The target is a copper chaperone from an Armatimonadota bacterium.

Target sequence: MAVVVFDVPGVRYWSDRDRVERALLDLGAQPEVDVLAPEHRVIVRYDPRRVTAAELAARLVGAGYPPASMAVEGEAVR

Starting antibody Fv, with the heavy chain (HC) and light chain (LC) each numbered sequentially: VH: EVQLQESGPSLVKPSQTLSLTCSVTGDEIKRGKWSWIRKFPGNKLEYMGYIEYSGSTTYHPSLKSRISITRDTSKNQHYLQLSSVTTEDTATYYCANARLHYWGEGTLVTVSA VL: DIVLTQSPATLSVTPGDSVSLSCRASQSVRDALHWYQQKSHESPRLLIKYADELESGIPSRFSGSGSGTDFTLSINSVETEDFGMYFCQQFHQFPATFGGGTKLEIK

This is the structural model for those sequences.
Amino acid sequence: MAVVVFDVPGVRYWSDRDRVERALLDLGAQPEVDVLAPEHRVIVRYDPRRVTAAELAARLVGAGYPPASMAVEGEAVR
Amino acid sequence: EVQLQESGPSLVKPSQTLSLTCSVTGDEIKRGKWSWIRKFPGNKLEYMGYIEYSGSTTYHPSLKSRISITRDTSKNQHYLQLSSVTTEDTATYYCANARLHYWGEGTLVTVSA
Amino acid sequence: DIVLTQSPATLSVTPGDSVSLSCRASQSVRDALHWYQQKSHESPRLLIKYADELESGIPSRFSGSGSGTDFTLSINSVETEDFGMYFCQQFHQFPATFGGGTKLEIK
């Protein structure tokens, strides 16, 4: 299992978390998605053999929640 | 199908800590997002807080000094601790997933001297 | 906190009647309004999510409508198993909040 942290400025309301969660779960790899709305942060734990961080980022963009940055496990976030 | 069941004491004295366990069984969602809700006399429901996949917690502002939600994923359990209880904490306590799709049966906790 | 006001508090009907239950939010919750049924000695059961999406396994006589601040749960041809409490609940802002409920009871 791997972890990626996205900075997503568009996540402002708790209802944005539901939209983000549904978008990423529709990808079908069953990632574990935490949405910290006050911090504008999306944390995804996923199986890198089934889905990539880039695919997760692309799904966020497609759902209208483009990330400003991402950090895969151990990388700096900006 | 996910099933949730609350357990713990039904009577707690004022100033003590209320401690409840939620046991999760059924489908293979071993790492879930879990929440606690309580229903006061008079049918008022309060969403107390929840725990994310990462273990990060979010609590109702009125409770945040007294509440702790924790989990043990190896036992498929999550826990509620509410410190310094008063009679106003008398309620039926439910565990649920964070989206409130699956609910436990609820357990009545009475806070009385 | 977003306050949800449900009306009426009690609705007395005969099986076969069609009814509508109201939920009004103190500020916009967009479509993040959900409906639950709770019968005596049971836990709440999700009926409608996101204002108008029928939950899997819920009879089609239940439907929801509305957005923003005004929402309606409709039951077409009430059946005897439908009597109980109905709550609306919003997930737009934390904390999630619930309406005070409408009791649907037999006339």
């Amino acid at each position: 299992m791997a972890v990626v942290v996205f900075d997503v400025p568009g996540v402002r309301y708790w209802s944005d978390r539901d939209r983000v969660e549904r978008a990423l779960l529709d990808l079908g790899a069953q990632p574990e998605v935490d949405v910290l709305a006050p911090e504008h942060r999306v944390i995804v734990r996923y199986d890198p053999r089934r889905v990539t961080a880039a695919e997760l980022a692309a799904r966020l963009v497609g759902a209208g929640y483009p990330p400003a940055s991402m950090a895969v496990e151990g990388e700096a976030v900006r | 199908e996910v099933q949730l069941q609350e357990s713990g004491p039904s009577l707690v004295k004022p100033s003590q800590t209320l401690s409840l366990t939620c046991s999760v069984t059924g489908d293979e969602i071993k790492r879930g997002k879990w929440s606690w809700i309580r229903k006061f006399p008079g049918n008022k429901l309060e969403y107390m807080g929840y725990i994310e996949y990462s273990g990060s917690t979010t609590y109702h502002p009125s409770l945040k000094s007294r509440i702790s939600i924790t989990r043990d994923t190896s036992k498929n359990q999550h826990y509620l601790q509410l410190s310094s209880v008063t009679t106003e904490d008398t309620a039926t306590y439910y565990c649920a997933n964070a989206r409130l799709h699956y609910w436990g049966e609820g357990t009545l906790v009475t806070v009385s001297a | 906190d977003i306050v949800l006001t449900q009306s009426p508090a009690t609705l007395s009907v005969t099986p076969g009647d069609s009814v509508s239950l109201s939920c009004r939010a103190s500020q916009s919750v967009r479509d993040a309004l959900h409906w639950y049924q709770q019968k005596s000695h049971e836990s709440p059961r999700l009926l409608i999510k996101y204002a108008d999406e029928l939950e899997s396994g819920i009879p089609s006589r239940f439907s929801g409508s509305g957005s923003g601040t005004d929402f309606t749960l409709s039951i077409n041809s009430v059946e005897t198993e439908d009597f109980g409490m109905y709550f609306c609940q919003q997930f737009h802002q934390f904390p999630a909040t619930f309406g005070g409920g409408t009791k649907l009871e037999i006339k």

All structures and binding outcomes here are computed predictions, untested by experiment.

The first mutant changes HC glutamate 52 to aspartate and LC alanine 96 to serine. The glutamate forms a salt bridge with target Arg17 and presses against target Asp34, while the alanine touches target Trp14. With both mutations built in, the target is predicted to find the antibody a tighter partner, and this mutant becomes the baseline. HC Asp52 gives up the bridge yet stays beside the like-charged Asp34, and LC Ser96 only grazes Trp14. New packing elsewhere, including HC Thr58 against Trp14, may help, but the contacts offer no clear explanation.

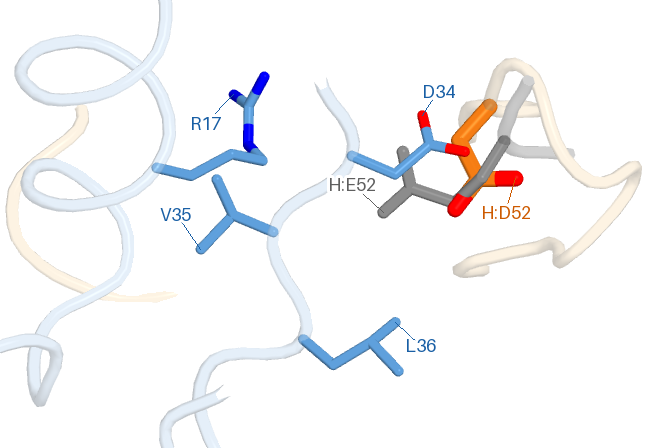
HC glutamate 52 to aspartate, with the old side chain gray, the new one orange, and target Arg17, Asp34, Val35 and Leu36 blue. These views use one predicted model apiece and draw its polar contacts as dashes; the discussion ignores those that don't recur across predictions.

HC arginine 99 to tyrosine replaces a CDR-H3 residue that pairs with target Asp18 and lies against target Arg22. This mutant is predicted to fall far short of the baseline, which is kept. It cannot be placed reliably on the target, plausibly because a neutral ring cannot replace the charge pair with Asp18.

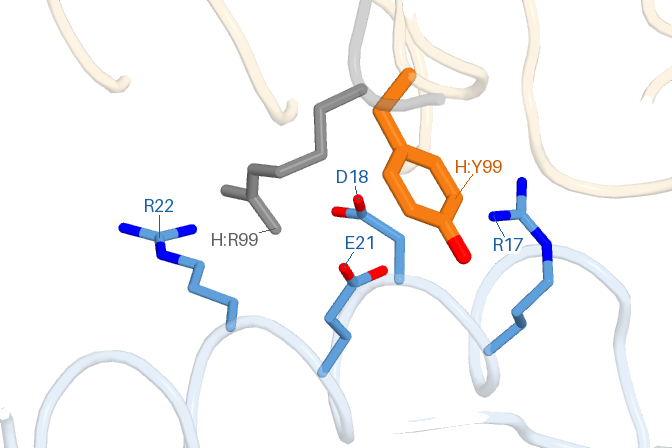
HC arginine 99 to tyrosine, overlaid on the baseline pose near target Asp18, Glu21 and Arg22.

HC aspartate 52 to glutamate comes with HC threonine 58 to serine, at CDR-H2 positions touching target Asp34 and Trp14 respectively. With these mutations, affinity is expected to decrease, so neither is kept. HC Glu52 regains the bridge to target Arg17, but HC Ser58 loses Trp14. The missing methyl group may matter, although other binder residues gain contacts with that ring and the cause remains uncertain.

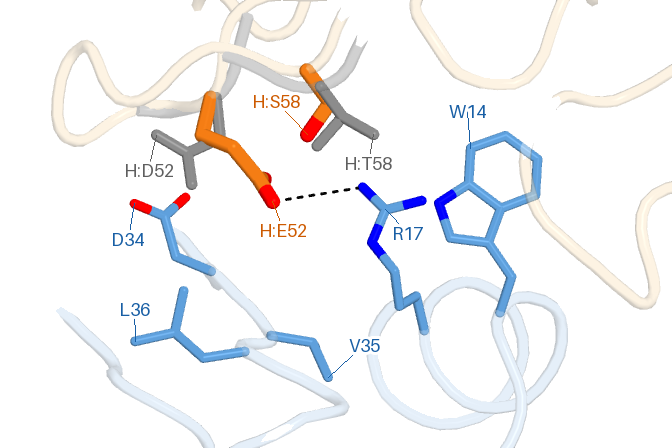
HC aspartate 52 to glutamate and threonine 58 to serine, with target Trp14, Arg17 and Asp34.

The next mutant combines HC serine 54 to isoleucine with LC tyrosine 50 to phenylalanine. The serine's backbone hydrogen-bonds to target Asp34; the tyrosine bonds to target Asp18 and rests on Arg19 and Arg22 in the same helix. The target is predicted to find this a far looser partner. Both hydrogen bonds vanish, though the ring keeps its packing, suggesting that nonpolar replacements serve these carboxylates poorly.

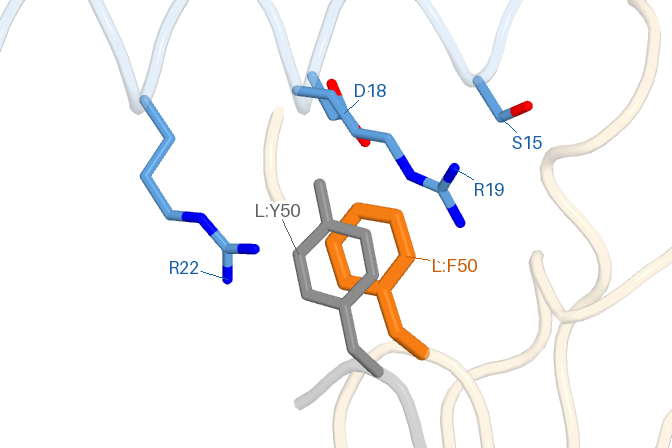
LC tyrosine 50 to phenylalanine, with target Asp18, Arg19 and Arg22.

HC threonine 58 to serine and LC phenylalanine 94 to arginine both alter residues lying against target Trp14. In the model, the antibody bearing them greatly underperforms the baseline. No dependable complex emerges. A likely difficulty is the exchange of an aromatic surface for a positive charge near target Arg17, though the serine may contribute.

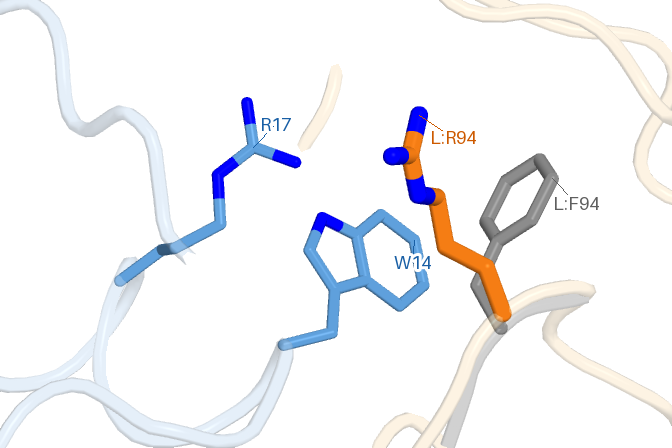
LC phenylalanine 94 to arginine, with target Trp14 and Arg17.

HC aspartate 52 to glutamate is now paired with LC histidine 92 to leucine. The aspartate touches target Asp34; the histidine rests on target Tyr13 and bonds, backbone to backbone, with target Trp14. Predicted affinity stays about level, and the baseline stands. LC Leu92 keeps those contacts and adds a backbone bond to target Ser15, so the imidazole appears dispensable, although the two mutations could be offsetting each other.

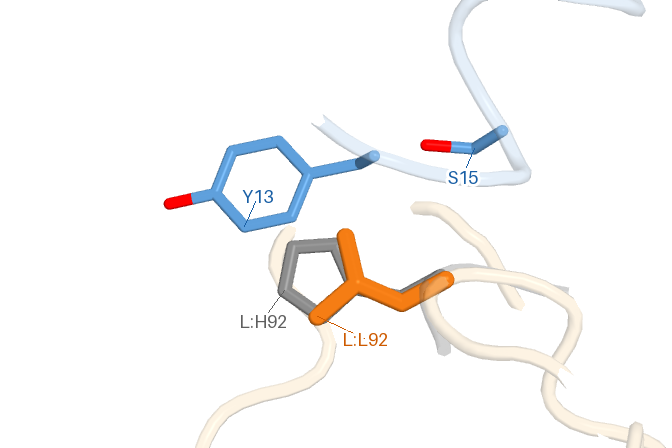
LC histidine 92 to leucine, with target Tyr13 and Ser15.

HC tyrosine 53 to histidine accompanies HC alanine 98 to isoleucine. The tyrosine lies along the target strand from Glu32 to Asp34, while the alanine just brushes target Arg17. If these mutations are introduced, the target is expected to have a looser partner, so they are set aside. HC Ile98 reaches target Trp14, but HC His53 offers only a hydrogen bond to Asp34, and neighboring bonds to the strand disappear. The smaller ring probably supports this edge of the interface less well.

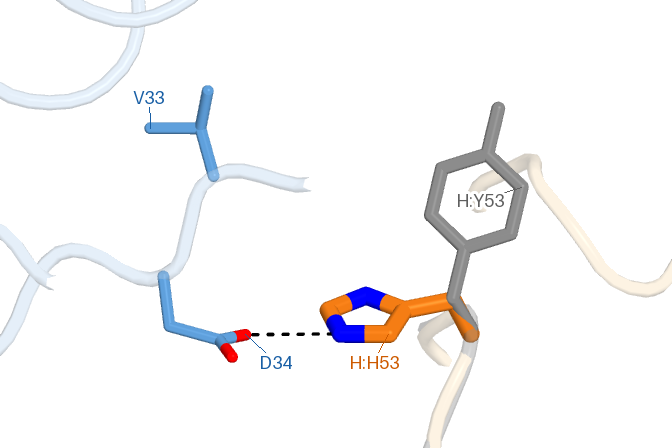
HC tyrosine 53 to histidine near target Val33 and Asp34, with the old binder overlaid on the new pose.

HC tyrosine 53 to arginine changes the same strand-covering residue alone. This mutant is computed to perform far below the baseline. HC Arg53 bridges to target Glu21 in the helix, abandoning the strand, and HC Asp52 and Ser54 lose their hold on target Asp34. A new charge pair apparently cannot repay the loss of broad aromatic packing and backbone bonds.

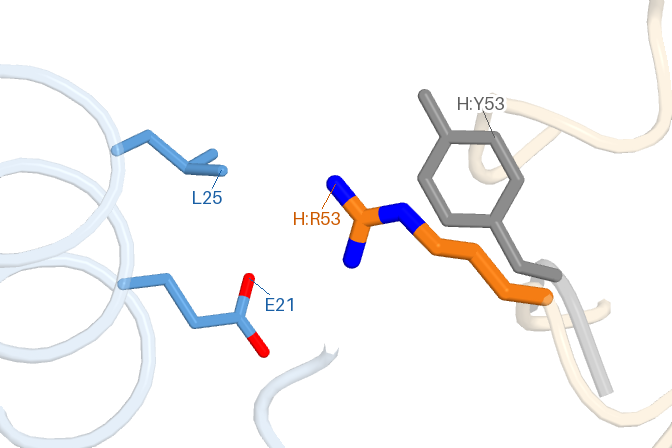
HC tyrosine 53 to arginine near target Glu21 and Leu25, with the old binder overlaid on the new pose.

LC histidine 92 to phenylalanine revisits the CDR-L3 contact with target Tyr13 and the backbone of target Trp14. With this mutation, affinity is predicted to increase, and the mutant becomes the baseline. Like leucine, LC Phe92 preserves both contacts and adds the backbone bond to target Ser15, while LC Phe91 now meets target Asp18. A nonpolar ring against Tyr13 may seat the loop better.

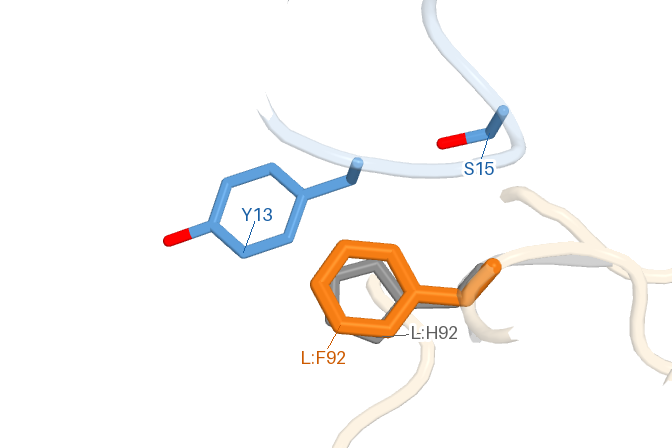
LC histidine 92 to phenylalanine, with target Tyr13 and Ser15.

HC arginine 31 to tryptophan and HC aspartate 52 to lysine replace, respectively, a salt-bridge partner of target Glu32 and a neighbor of target Asp34. The target is predicted to find the result a much looser partner. With no trustworthy binding geometry, the cause is unresolved, but offering Asp34 an opposite charge does not rescue this combination.

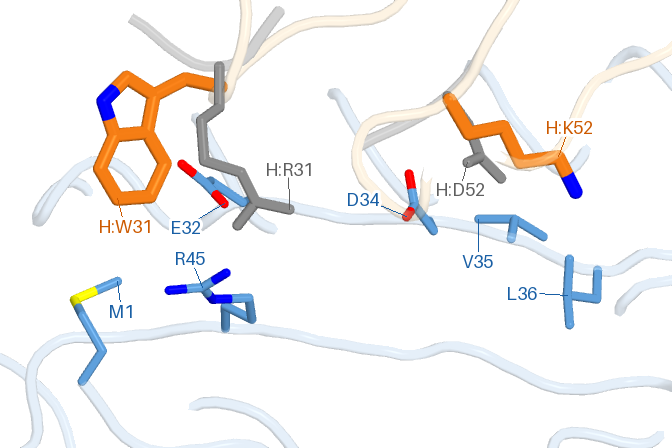
HC arginine 31 to tryptophan and aspartate 52 to lysine, overlaid on the baseline pose near target Glu32, Asp34 and Arg45.

HC aspartate 52 to phenylalanine joins LC phenylalanine 91 to asparagine. The aspartate abuts target Asp34, and the LC ring covers target Ser15 and Asp18. The modelled antibody underperforms the baseline. HC Phe52 touches target Trp14, Asp34 and Leu36, whereas LC Asn91 retains only a backbone bond to Ser15. Lost packing on the helix may outweigh what the new ring adds.

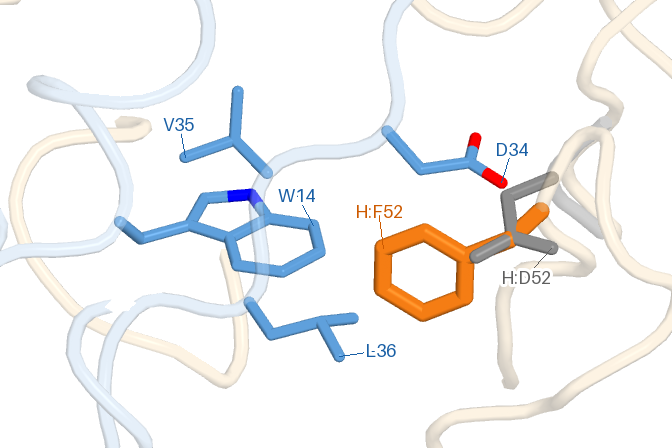
HC aspartate 52 to phenylalanine, with target Trp14, Asp34 and Leu36.

LC phenylalanine 92 to isoleucine and LC phenylalanine 94 to tyrosine alter the rings facing target Tyr13 and Trp14 respectively. In this event, affinity is expected to drop sharply. The model settles on no reliable arrangement. Branching near the backbone could disturb the loop's hydrogen bonds, or the added hydroxyl could crowd Trp14.

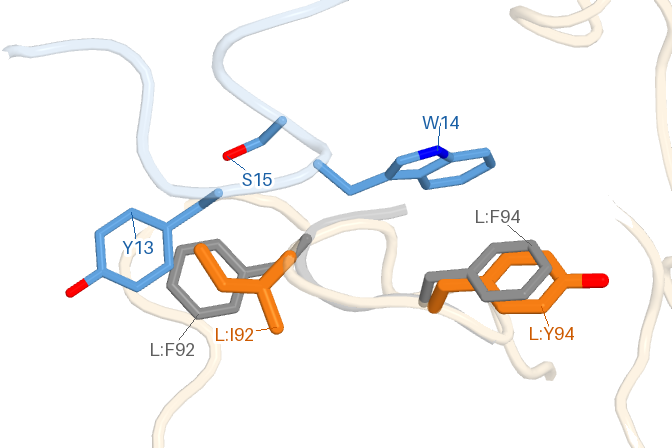
LC phenylalanine 92 to isoleucine and phenylalanine 94 to tyrosine, with target Tyr13, Trp14 and Ser15.

LC glutamine 93 to threonine changes a residue that only skims target Trp14. The target is predicted to find an essentially unchanged partner, and glutamine stays. LC Thr93 makes only glancing contact with target Tyr13 and Trp14, consistent with a side chain that contributes little.

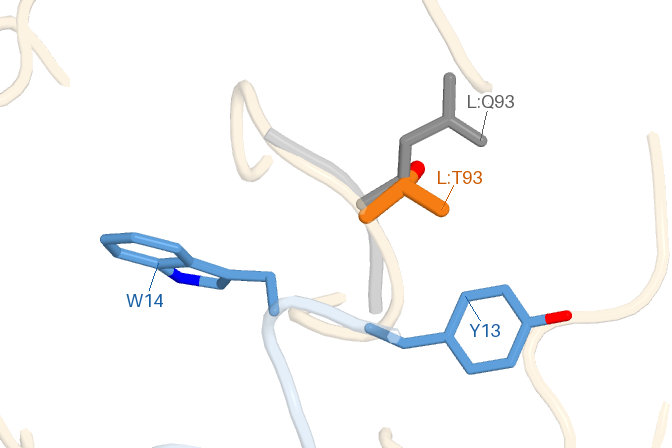
LC glutamine 93 to threonine, with target Tyr13 and Trp14.

HC isoleucine 29 to serine is combined with HC alanine 98 to isoleucine; neither old residue has a lasting target contact in this baseline. The antibody bearing both is predicted to outperform the baseline, and replaces it. HC Ser29 stays clear of the target, but HC Ile98 fits against target Trp14 and Arg17. HC Tyr47 and Tyr50 also gain contacts with Trp14, and HC Lys33 bridges to target Asp34. Filling space beside the indole is a plausible cause, though neither mutation is tested alone. The earlier loss with this isoleucine would then reflect the accompanying removal of HC Tyr53.

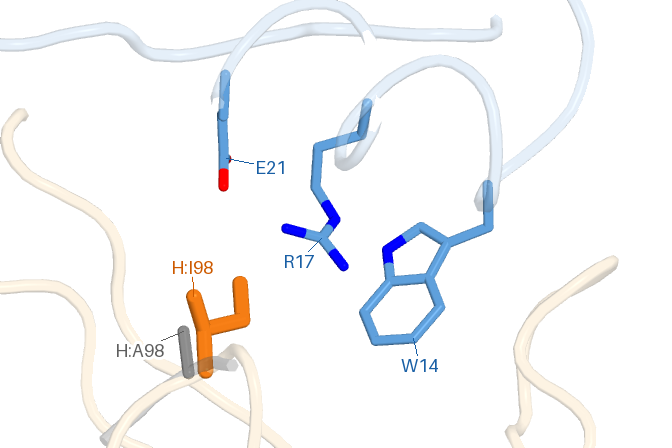
HC alanine 98 to isoleucine, with target Trp14, Arg17 and Glu21.

LC phenylalanine 91 to leucine and LC phenylalanine 94 to glutamine replace two rings against target Trp14, the first also covering target Ser15 and Asp18. With this pair, computed affinity decreases steeply. Both new residues still reach Trp14, but LC Leu91 no longer packs against Ser15 or Asp18, and HC Tyr50 loses its hydrogen bond to Trp14. Aromatic faces probably enclose the indole better than these smaller side chains.

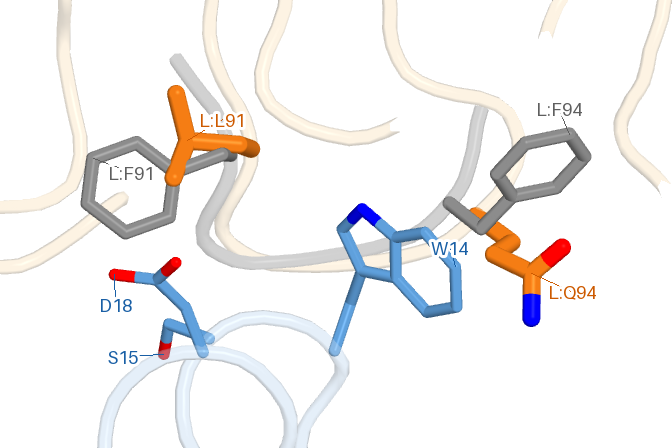
LC phenylalanine 91 to leucine and phenylalanine 94 to glutamine, with target Trp14, Ser15 and Asp18.

HC arginine 31 to glutamine neutralizes a CDR-H1 residue that pairs with target Glu32 but sits near target Arg45. The target is expected to find this an equivalent partner, and the baseline is retained. HC Gln31 scarcely reaches Glu32. Relief of repulsion from Arg45 may balance the lost salt bridge.

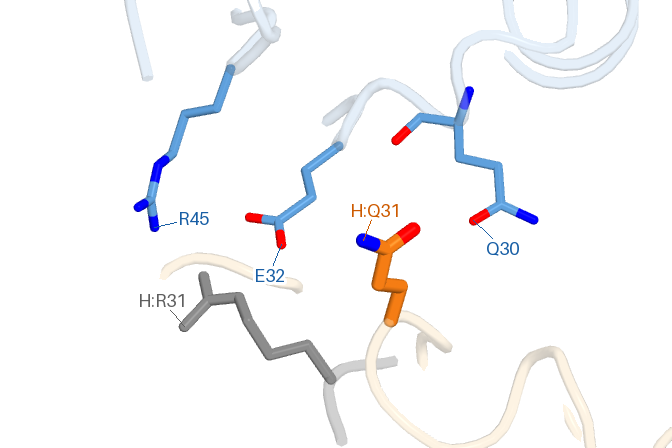
HC arginine 31 to glutamine, with target Gln30, Glu32 and Arg45.

HC tyrosine 53 to proline and LC phenylalanine 91 to tryptophan alter the ring on the target strand and the ring against target Trp14, Ser15 and Asp18. This mutant trails the baseline by a wide predicted margin. Its placement is too uncertain to read contacts. Proline lacks both an aromatic face and a backbone amide hydrogen, which could cost the bond to target Asp34, and tryptophan may be too bulky.

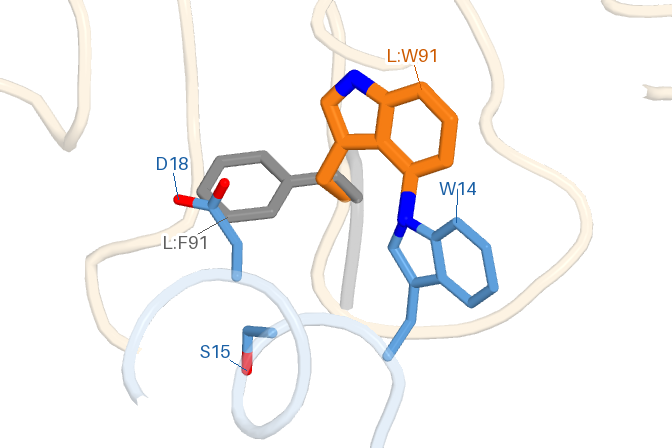
LC phenylalanine 91 to tryptophan, with target Trp14, Ser15 and Asp18.

HC isoleucine 98 to leucine comes with HC arginine 99 to tyrosine. The isoleucine lies against target Trp14 and Arg17, and the arginine now bridges target Asp18 and Glu21. Given both mutations, affinity is predicted to decrease greatly. HC Leu98 makes only faint contact, while HC Tyr99 touches both acids and hydrogen-bonds to Glu21 but cannot form salt bridges. Since tyrosine alone also fares badly, the lost charge is probably a major cause.

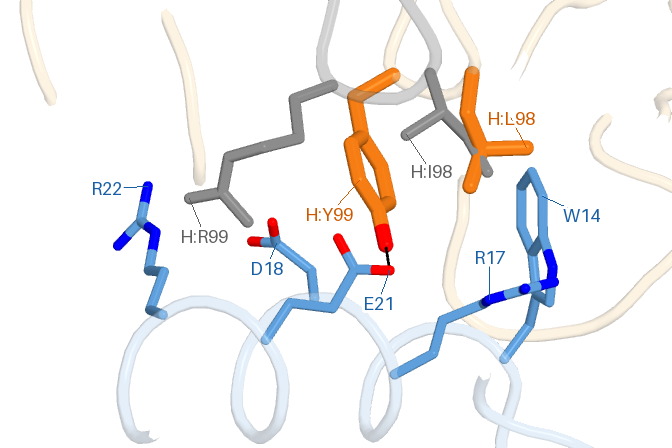
HC isoleucine 98 to leucine and arginine 99 to tyrosine, with target Trp14, Arg17, Asp18 and Glu21.

The best design carries HC Ser29, Asp52 and Ile98 with LC Phe92 and Ser96. It is predicted to bind far better than the starting antibody, through a confidently modelled interface.

Final sequence: VH: EVQLQESGPSLVKPSQTLSLTCSVTGDESKRGKWSWIRKFPGNKLEYMGYIDYSGSTTYHPSLKSRISITRDTSKNQHYLQLSSVTTEDTATYYCANIRLHYWGEGTLVTVSA VL: DIVLTQSPATLSVTPGDSVSLSCRASQSVRDALHWYQQKSHESPRLLIKYADELESGIPSRFSGSGSGTDFTLSINSVETEDFGMYFCQQFFQFPSTFGGGTKLEIK

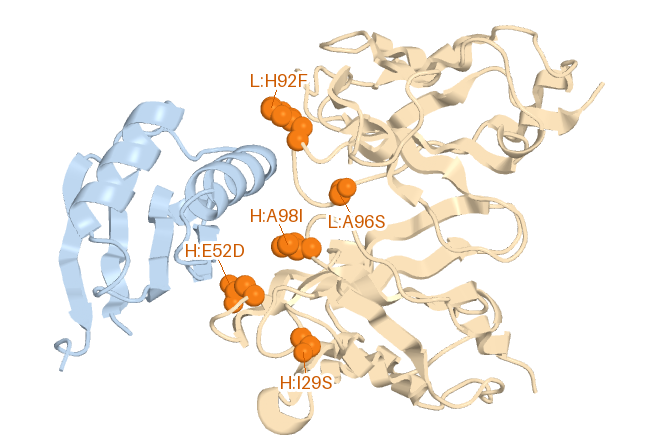
The final complex, with the target pale blue, the binder pale orange and the mutated side chains as orange spheres.

The predictions favor a binder that encloses target Trp14 in aromatic and aliphatic side chains: LC Phe91 and Phe94, and HC Tyr47, Tyr50 and Ile98. Alongside these, phenylalanine at LC 92 suits target Tyr13, while the loop's backbone bonds to target Trp14 and Ser15. The target's charged helix calls for complementary polar groups, most clearly HC Arg99 for Asp18 and Glu21, and probably the hydroxyl of LC Tyr50. HC Lys33 and LC Asp31 and Glu53 add salt bridges whose worth is untested. The target's strand is best served by HC Tyr53, flanked by the short HC Asp52 and Ser54.

Modest polar substitutions appear tolerated at HC 31 and LC 93. The predictions argue against trading HC Arg99 for a neutral ring or replacing HC Tyr53 and, on the evidence of paired mutations only, against disturbing the phenylalanines at LC 91 and 94.